# Shaping a minibinder against an XRE family regulator

A phenylalanine on one of the target's helices, flanked by a leucine and a tyrosine, gave this site a greasy patch amid several arginines. The target was an XRE family transcriptional regulator from Alphaproteobacteria, possibly a single domain of it, and the binder had 80 residues.

Target sequence: MLLRDIERFLRQTDMPWTKFGRLAAQDPRFVADLRNGRVPRGDTAARVERFMQTYLTGAGENRHAV

Starting binder: SLEEELQKYLAAFKEVFEKVMEMMFNGQDPDKDKELQQQAQQRKQQLYQFFEQNKIKDKDKYIDKLADQALEKVIKKLSQ

Predicted starting complex, target first:
């Protein structure tokens, strides 16, 4: 579920996955580790979900204006 | 003291990280703000250099807490 949401986010935003890991999870390897089957801690997963939701709310408005 | 210095470096980085997140959530690209980019790099370097020089083992724990606090602060600010 989380990884599926992240992959959709990366496609929608065209954000490099290392930048996403750095900003959302403070770990540039975060996405790679999830792709390899690592299960994130629940609090980290919650923070990452909030990051994506917050970004899409703001970037969604800006994306429509561009 | 060591603890006081650590908290100063954490606070300095947290402040610039908050600005980066706020810009990004407002649809701006913080990487295009040269002054902010330079401050972020400098404060991150100072913090990580402090971790290394003092052999801080729990750096990931400090960074996770800092990120949680910064995200919550920025979200609260944007909701007002």
């Amino acid at each position: 579920m989380l990884l599926r949401d992240i992959e959709r986010f990366l496609r929608q935003t065209d954000m490099p996955w290392t930048k996403f890991g750095r900003l959302a999870a403070q770990d540039p390897r975060f996405v790679a580790d999830l792709r390899n089957g690592r299960v994130p801690r629940g609090d980290t997963a919650a923070r990452v979900e909030r990051f994506m939701q917050t970004y899409l709310t703001g970037a969604g408005e800006n994306r429509h204006a561009v | 003291s060591l603890e006081e210095e650590l908290q100063k470096y954490l606070a300095a980085f947290k402040e610039v990280f908050e600005k980066v997140m706020e810009m990004m959530f407002n649809g701006q690209d913080p990487d295009k703000d040269k002054e902010l980019q330079q401050q972020a790099q400098q404060r991150k370097q100072q913090l990580y250099q402090f971790f290394e020089q003092n052999k801080i083992k729990d750096k990931d724990k400090y960074i996770d807490k800092l990120a949680d606090q910064a995200l919550e602060k920025v979200i609260k600010k944007l909701s007002q």

All structures and outcomes here were computed, with each ranking drawn from a predicted interface and none from an experiment.

At the start, binder helix 1 laid M21, M24 and F25 across the patch formed by target L23, F51, T54 and Y55, while loop residue D31 paired with target K19. Helix 3 set I63, A67, L71 and I75 along target Q26, R47 and R50, and its D64, D68 and E72 formed salt bridges with the arginines. Each design was made from, and compared with, the best so far, called the current lead. Edit positions refer to the binder.

## 1. Positions 31 and 78

Changing D to P at position 31 and L to K at position 78 sent computed binding far down. The binder could no longer be placed reliably. Proline removed the charge that had paired with target K19 and may have constrained the loop, while L78 had only grazed target T54. The starting design remained the current lead.

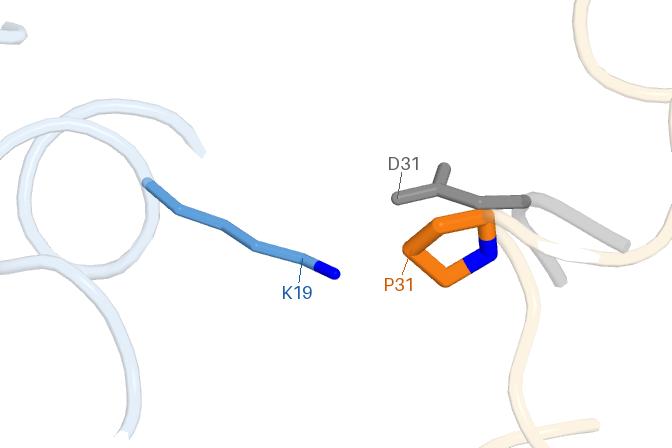
D to P at position 31 beside target K19, overlaid on the starting pose, with the old side chain gray, the new one orange and the target blue. The close-ups each come from a single predicted structure, whose polar contacts are dashed; the text follows the consensus of the predictions, so the two can differ.

## 2. Positions 21 and 24

With M to L at position 21 and M to V at position 24, the design ranked far higher. L21 still rested on target F51, and V24 kept the contacts with target L23, F51 and Y55, although binder I75 lost its contact with target R50.

Since the partners at the patch were unchanged, the contacts did not explain the gain. Compact, branched side chains may have fitted better than flexible methionines. Both edits were carried forward.

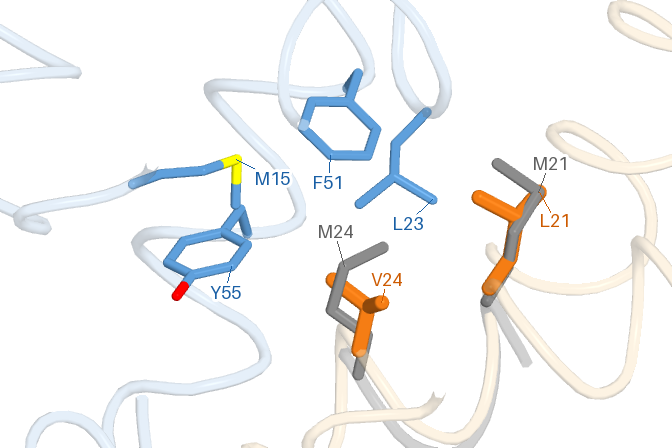
M to L at position 21 and M to V at position 24, with target M15, L23, F51 and Y55.

## 3. Positions 63 and 64

Together, I to N at position 63 and D to Q at position 64 were predicted to destabilize the complex severely. I63 had leaned on target Q26, and D64 had bridged target R41 and R47, albeit near the like-charged target D43. Neutral amides offered neither a greasy surface nor a charge, perhaps explaining why no dependable arrangement emerged.

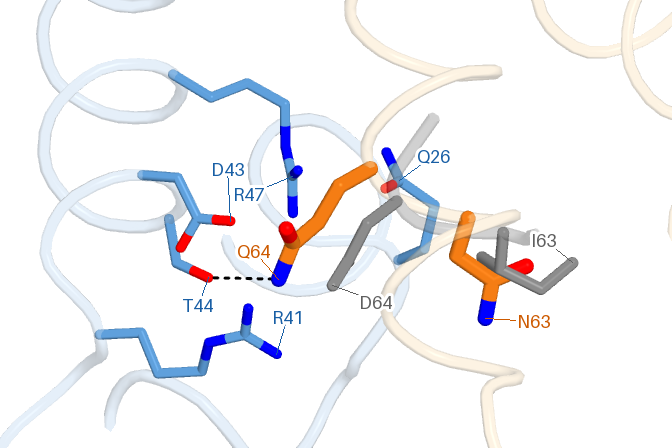
I to N at position 63 and D to Q at position 64, near target Q26, R41 and R47.

## 4. Positions 24 and 25

This design combined V to M at position 24 with F to L at position 25, and ranked far lower. M24 reached target M15 and K19 as well as its usual partners, while L25 kept target T54 and Y55 but lost F51. The binder shifted, and its L71 left target R47. Methionine's extra contacts did not rescue the design, and the missing ring was a plausible cost.

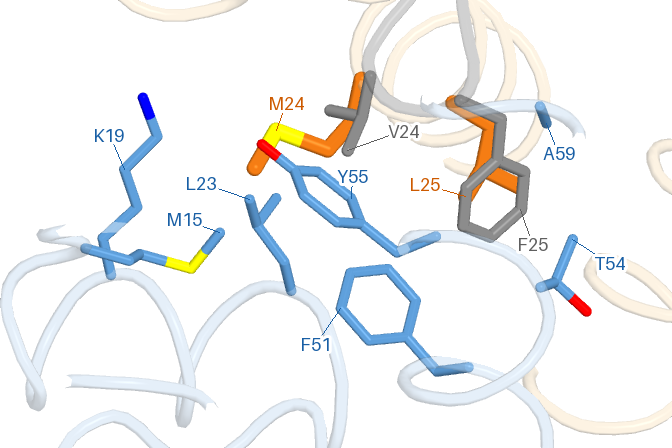
V to M at position 24 and F to L at position 25, among target L23, F51, T54 and Y55.

## 5. Positions 27, 31 and 68

After G to I at position 27, D to E at position 31 and D to Q at position 68, computed binding fell steeply, leaving the binder's placement uncertain. Glutamine gave up the charge facing target R47, and glutamate lengthened the acid paired with target K19 and R22. G27 had merely brushed target A59, but the loop may have needed its flexibility.

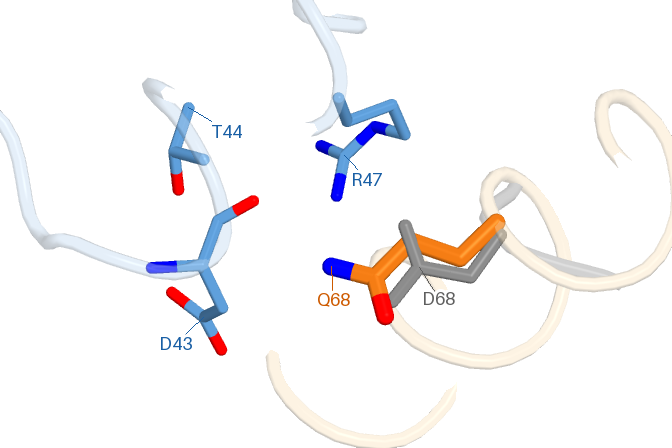
D to Q at position 68, overlaid on the earlier pose beside target D43, T44 and R47.

## 6. Positions 17 and 66

The edits F to Q at position 17 and L to M at position 66 were predicted to stabilize the complex. F17 had lain against target Q26, which Q17 only skimmed, and position 66 made no lasting target contact either way. A polar residue may have suited that neighborhood, but the contacts gave no clear reason. This became the current lead.

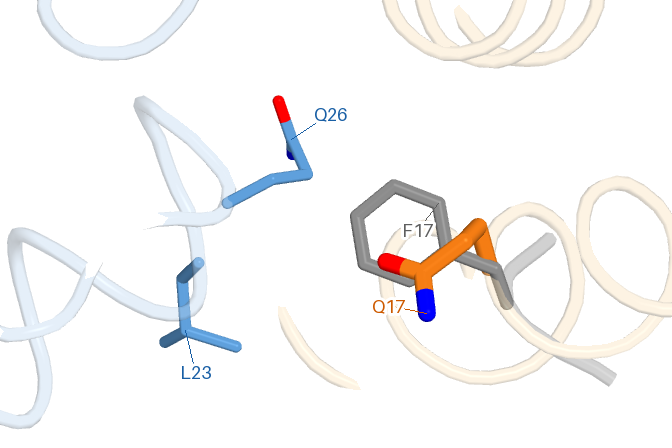
F to Q at position 17, beside target L23 and Q26.

## 7. Positions 24, 64 and 68

Combining V to F at position 24, D to N at position 64 and D to Y at position 68 put the design far lower in the ranking, without a trustworthy docking. Phenylalanine may have crowded the space valine filled among target L23, F51 and Y55. The other edits removed both acids paired with target R47, so bulk and charge could not be separated.

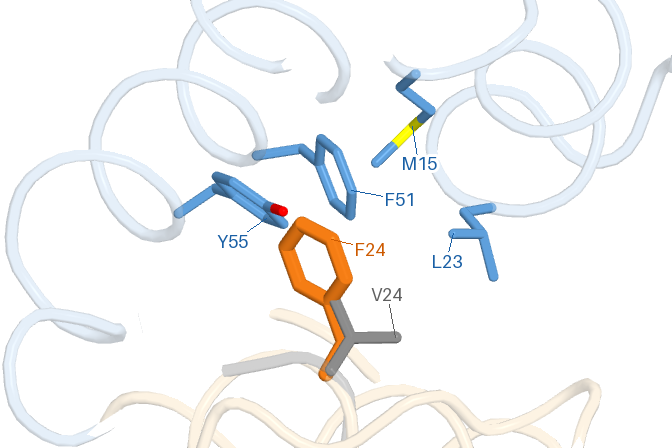
V to F at position 24, overlaid on the earlier pose among target L23, F51 and Y55.

## 8. Positions 67 and 71

With A to M at position 67 and L to D at position 71, computed binding dropped sharply, and the complex was poorly defined. A67 had sat against target Q26 and R47, possibly leaving no room for methionine. L71 had rested along target R50. An acid might seem suited to arginine, but aspartate would poorly replace packing against its hydrocarbon stem.

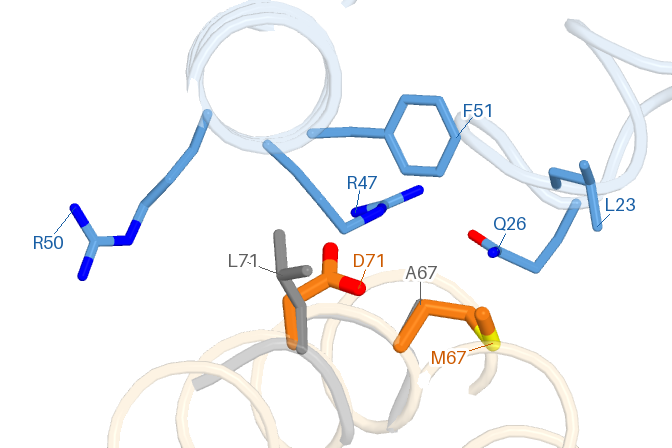
A to M at position 67 and L to D at position 71, overlaid near target Q26, R47 and R50.

## 9. Positions 25 and 68

The pair F to Y at position 25 and D to F at position 68 ranked far lower, with no convincing bound geometry. Tyrosine kept the ring that had met target F51, T54 and Y55, but added a hydroxyl that may have been hard to bury. Losing the salt bridge from D68 to target R47 was another plausible cause.

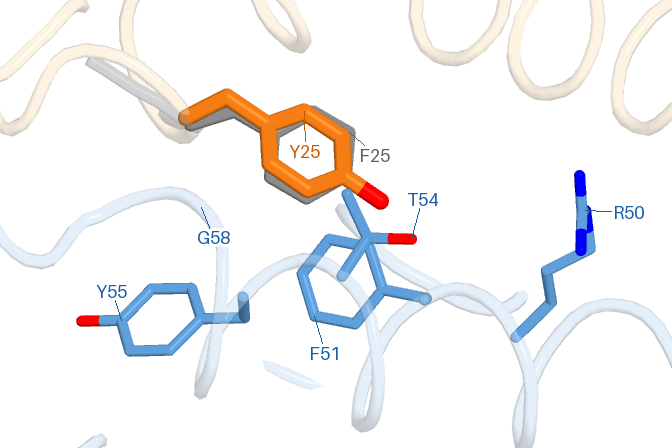
F to Y at position 25, overlaid on the earlier pose by target F51, T54 and Y55.

## 10. Positions 25, 27 and 67

Introducing F to H at position 25, G to S at position 27 and A to W at position 67 was predicted to destabilize the complex greatly. Its structure became uncertain. Histidine offered target F51 and Y55 a more polar ring, and tryptophan probably overfilled the space beside target Q26 and R47. G27 had made only a glancing contact with target N62.

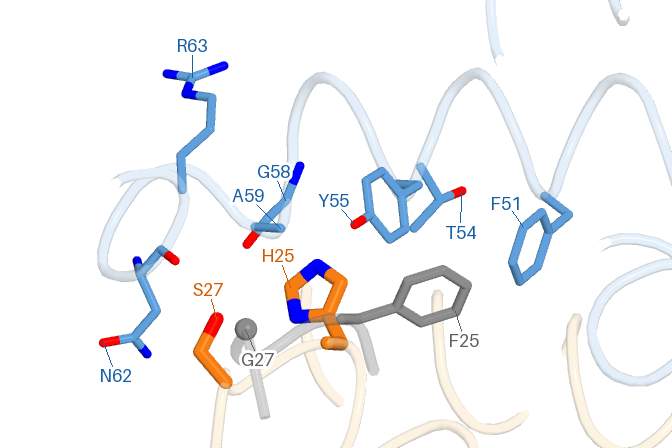
F to H at position 25 and G to S at position 27, overlaid near target F51, Y55 and N62.

## 11. Positions 60, 63 and 68

Here D to K at position 60, I to Y at position 63 and D to T at position 68 drove computed binding far down. No reliable placement remained. Lysine may have been repelled by target R41, which D60 had grazed, and threonine could not form the salt bridge to target R47. Tyrosine also added bulk where I63 had met target Q26.

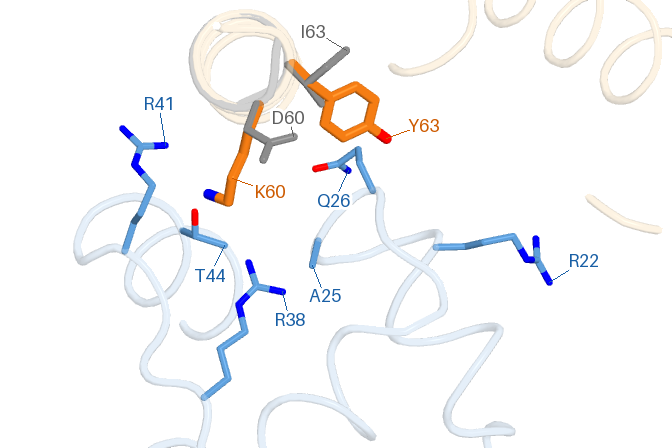
D to K at position 60 and I to Y at position 63, overlaid near target Q26 and R41.

## 12. Positions 24, 64 and 78

A design carrying V to D at position 24, D to Q at position 64 and L to N at position 78 ranked far lower and lacked a credible interface. Burying a carboxylate against target L23, F51 and Y55 would be costly, making D24 a likely contributor. However, the charge facing target R41 and R47 went too, as did the leucine bordering target T54.

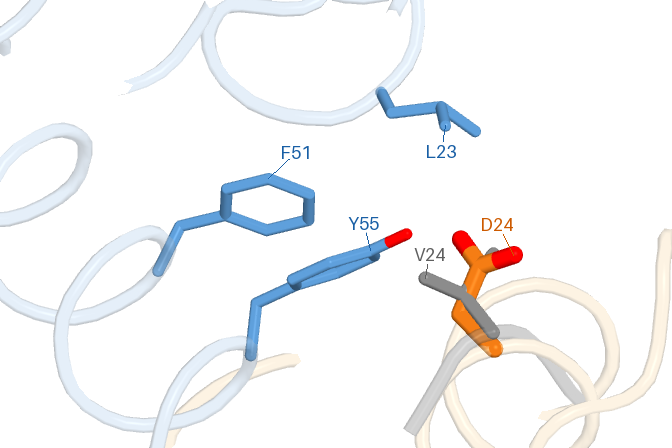
V to D at position 24, overlaid on the earlier pose against target L23, F51 and Y55.

## 13. Positions 25 and 78

Following F to L at position 25 and L to Q at position 78, computed binding went down by a wide margin. L25 touched target T54 and Y55 but not F51, and Q78 made no lasting contact. Binder L71 picked up target F51, while D68 lost its bridge to target R47. Leucine had now missed F51 twice, suggesting a need for the ring, though neither design isolated it.

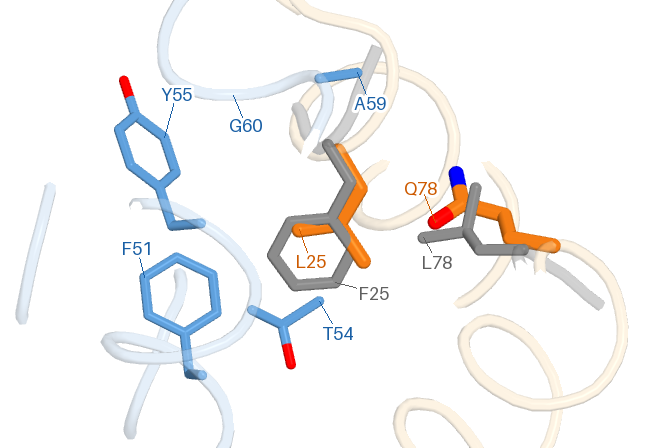
F to L at position 25 and L to Q at position 78, with target F51, T54 and Y55.

## 14. Positions 24, 26 and 75

The combination of V to M at position 24, N to Q at position 26 and I to K at position 75 was predicted to destabilize the complex strongly, leaving its geometry unresolved. I75 had lain against target R50 and T54, where lysine would risk repulsion. Methionine may again have fitted the patch less neatly than valine. Binder N26 had no consistent partner to lose.

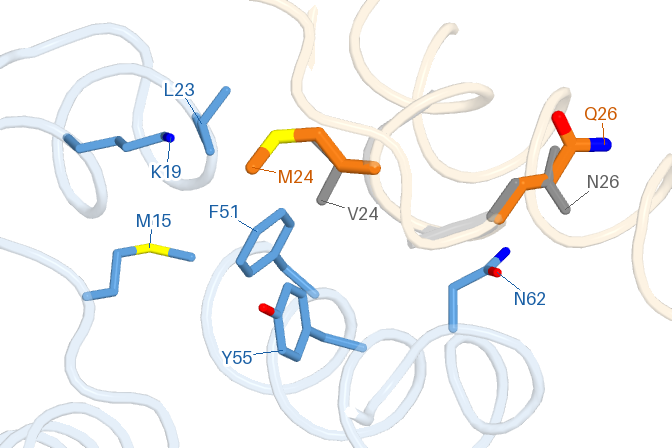
V to M at position 24 and N to Q at position 26, overlaid near target L23, F51, Y55 and N62.

## 15. Positions 26, 31 and 60

With N to D at position 26 and D to E at positions 31 and 60, the design ranked far lower and could not be docked with confidence. Only D31 had been firmly engaged, bridging target K19 and R22. Side-chain length may have mattered there, consistent with design 5, but the contacts did not fully explain so large a drop.

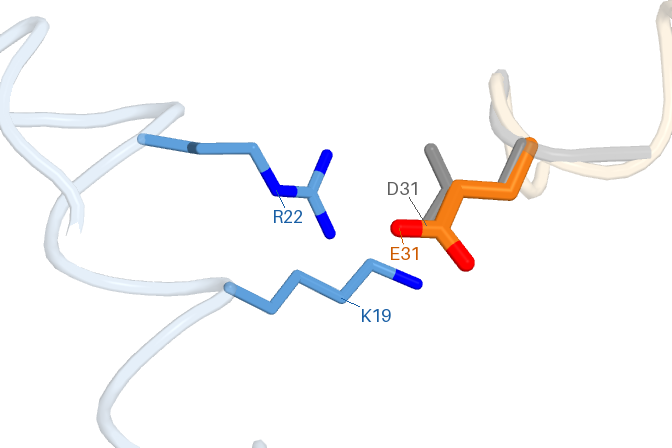
D to E at position 31, overlaid on the earlier pose beside target K19 and R22.

## 16. Positions 17, 21 and 71

Editing Q to I at position 17, L to G at position 21 and L to F at position 71 lowered computed binding greatly, with no clear binding mode. Glycine removed a side chain covering target F51 and may have loosened helix 1. Phenylalanine demanded more room beside target R50, whereas Q17 had hardly reached target Q26.

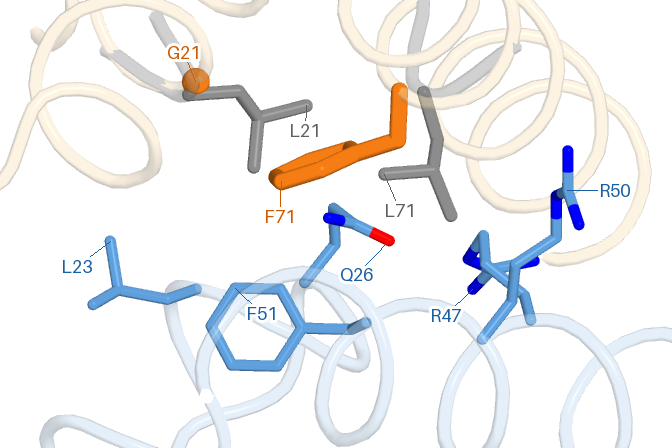
L to G at position 21 and L to F at position 71, overlaid near target R50 and F51.

## 17. Positions 17, 26 and 64

After Q to S at position 17, N to R at position 26 and D to G at position 64, computed binding went up. S17 lost the faint contact with target Q26, and binder R26 just reached target N62. G64 kept a backbone hydrogen bond to target R47 but gave up the salt bridges to target R41 and R47 and a hydrogen bond to target T44.

It also removed an acid near target D43, and relief of that repulsion may have offset the losses. No single edit could be credited, and all three entered the current lead.

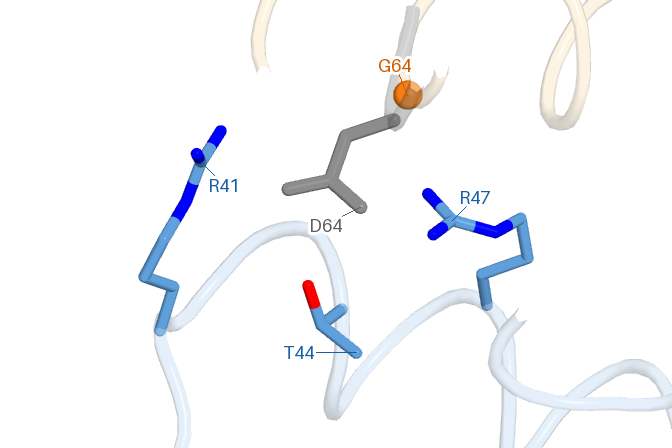
D to G at position 64, with target R41, T44 and R47.

## 18. Positions 24 and 25

Pairing V to W at position 24 with F to H at position 25 gave a design that ranked far lower, its placement in doubt. Both original residues had covered target F51 and Y55. Tryptophan was probably too large for valine's niche, and histidine may have been too polar to replace phenylalanine.

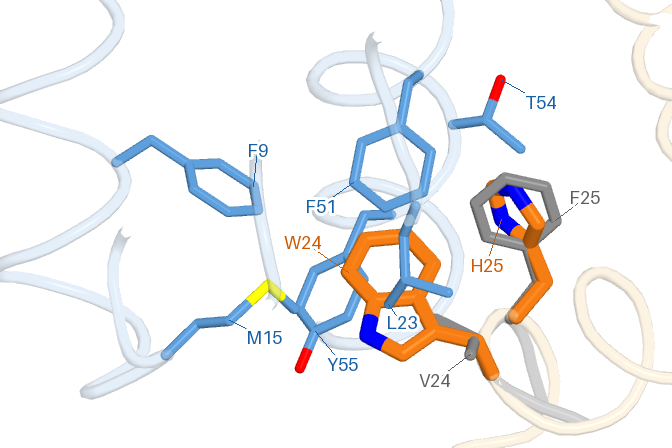
V to W at position 24 and F to H at position 25, overlaid near target L23, F51 and Y55.

## 19. Positions 27 and 72

Changing G to S at position 27 and E to R at position 72 was predicted to destabilize the complex heavily. No dependable interface remained. E72 had both lain along target R50 and formed a salt bridge with it, so charge reversal plausibly brought repulsion. Serine may also have disturbed the loop where glycine had skimmed target A65 and V66.

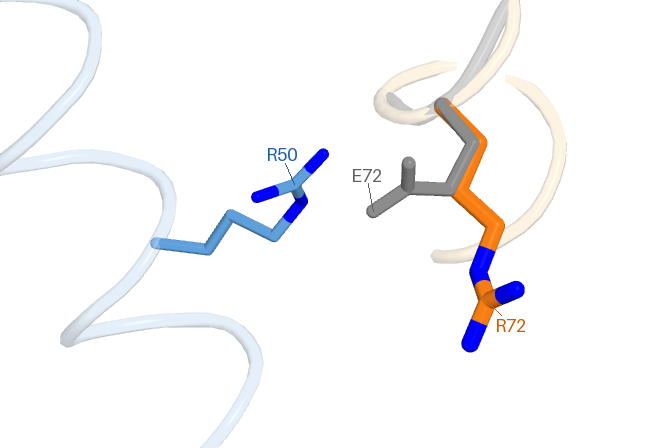
E to R at position 72, overlaid on the earlier pose beside target R50.

## What the predictions favored

Design 17 was the best overall and ranked far higher than the start, differing from it by S17, L21, V24, R26, G64 and M66. Its interface was predicted with confidence.

Final binder: SLEEELQKYLAAFKEVSEKVLEMVFRGQDPDKDKELQQQAQQRKQQLYQFFEQNKIKDKDKYIGKMADQALEKVIKKLSQ

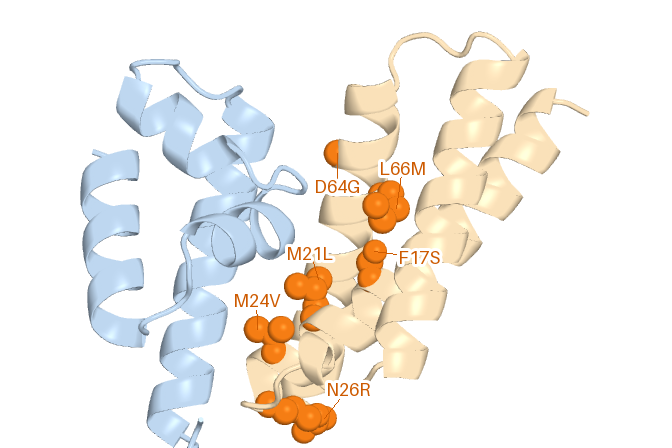
The whole final complex, with the target pale blue, the binder pale orange and side chains that differ from the start as orange spheres.

Because edits always came in groups, these preferences are inferences. At the target's L23, F51 and Y55 patch, the predictions favored a leucine at binder position 21, a compact valine at 24 and a phenylalanine at 25. Along target Q26, R47 and R50, they favored aliphatic side chains at binder positions 63, 71 and 75, with a small alanine at 67.

Acids completed the modelled interface: binder D29 met target K19, D31 met K19 and R22, D68 met R47, and E72 met R50. The acid at position 64, close to target D43, was dispensable in the best design.

The predictions argued against bulk or charge at 24, polar or smaller replacements at 25, large residues at 67 and positive charge facing target R50. They also favored leaving the binder's G27, D31 and D68 alone, since every design that changed one ranked far lower.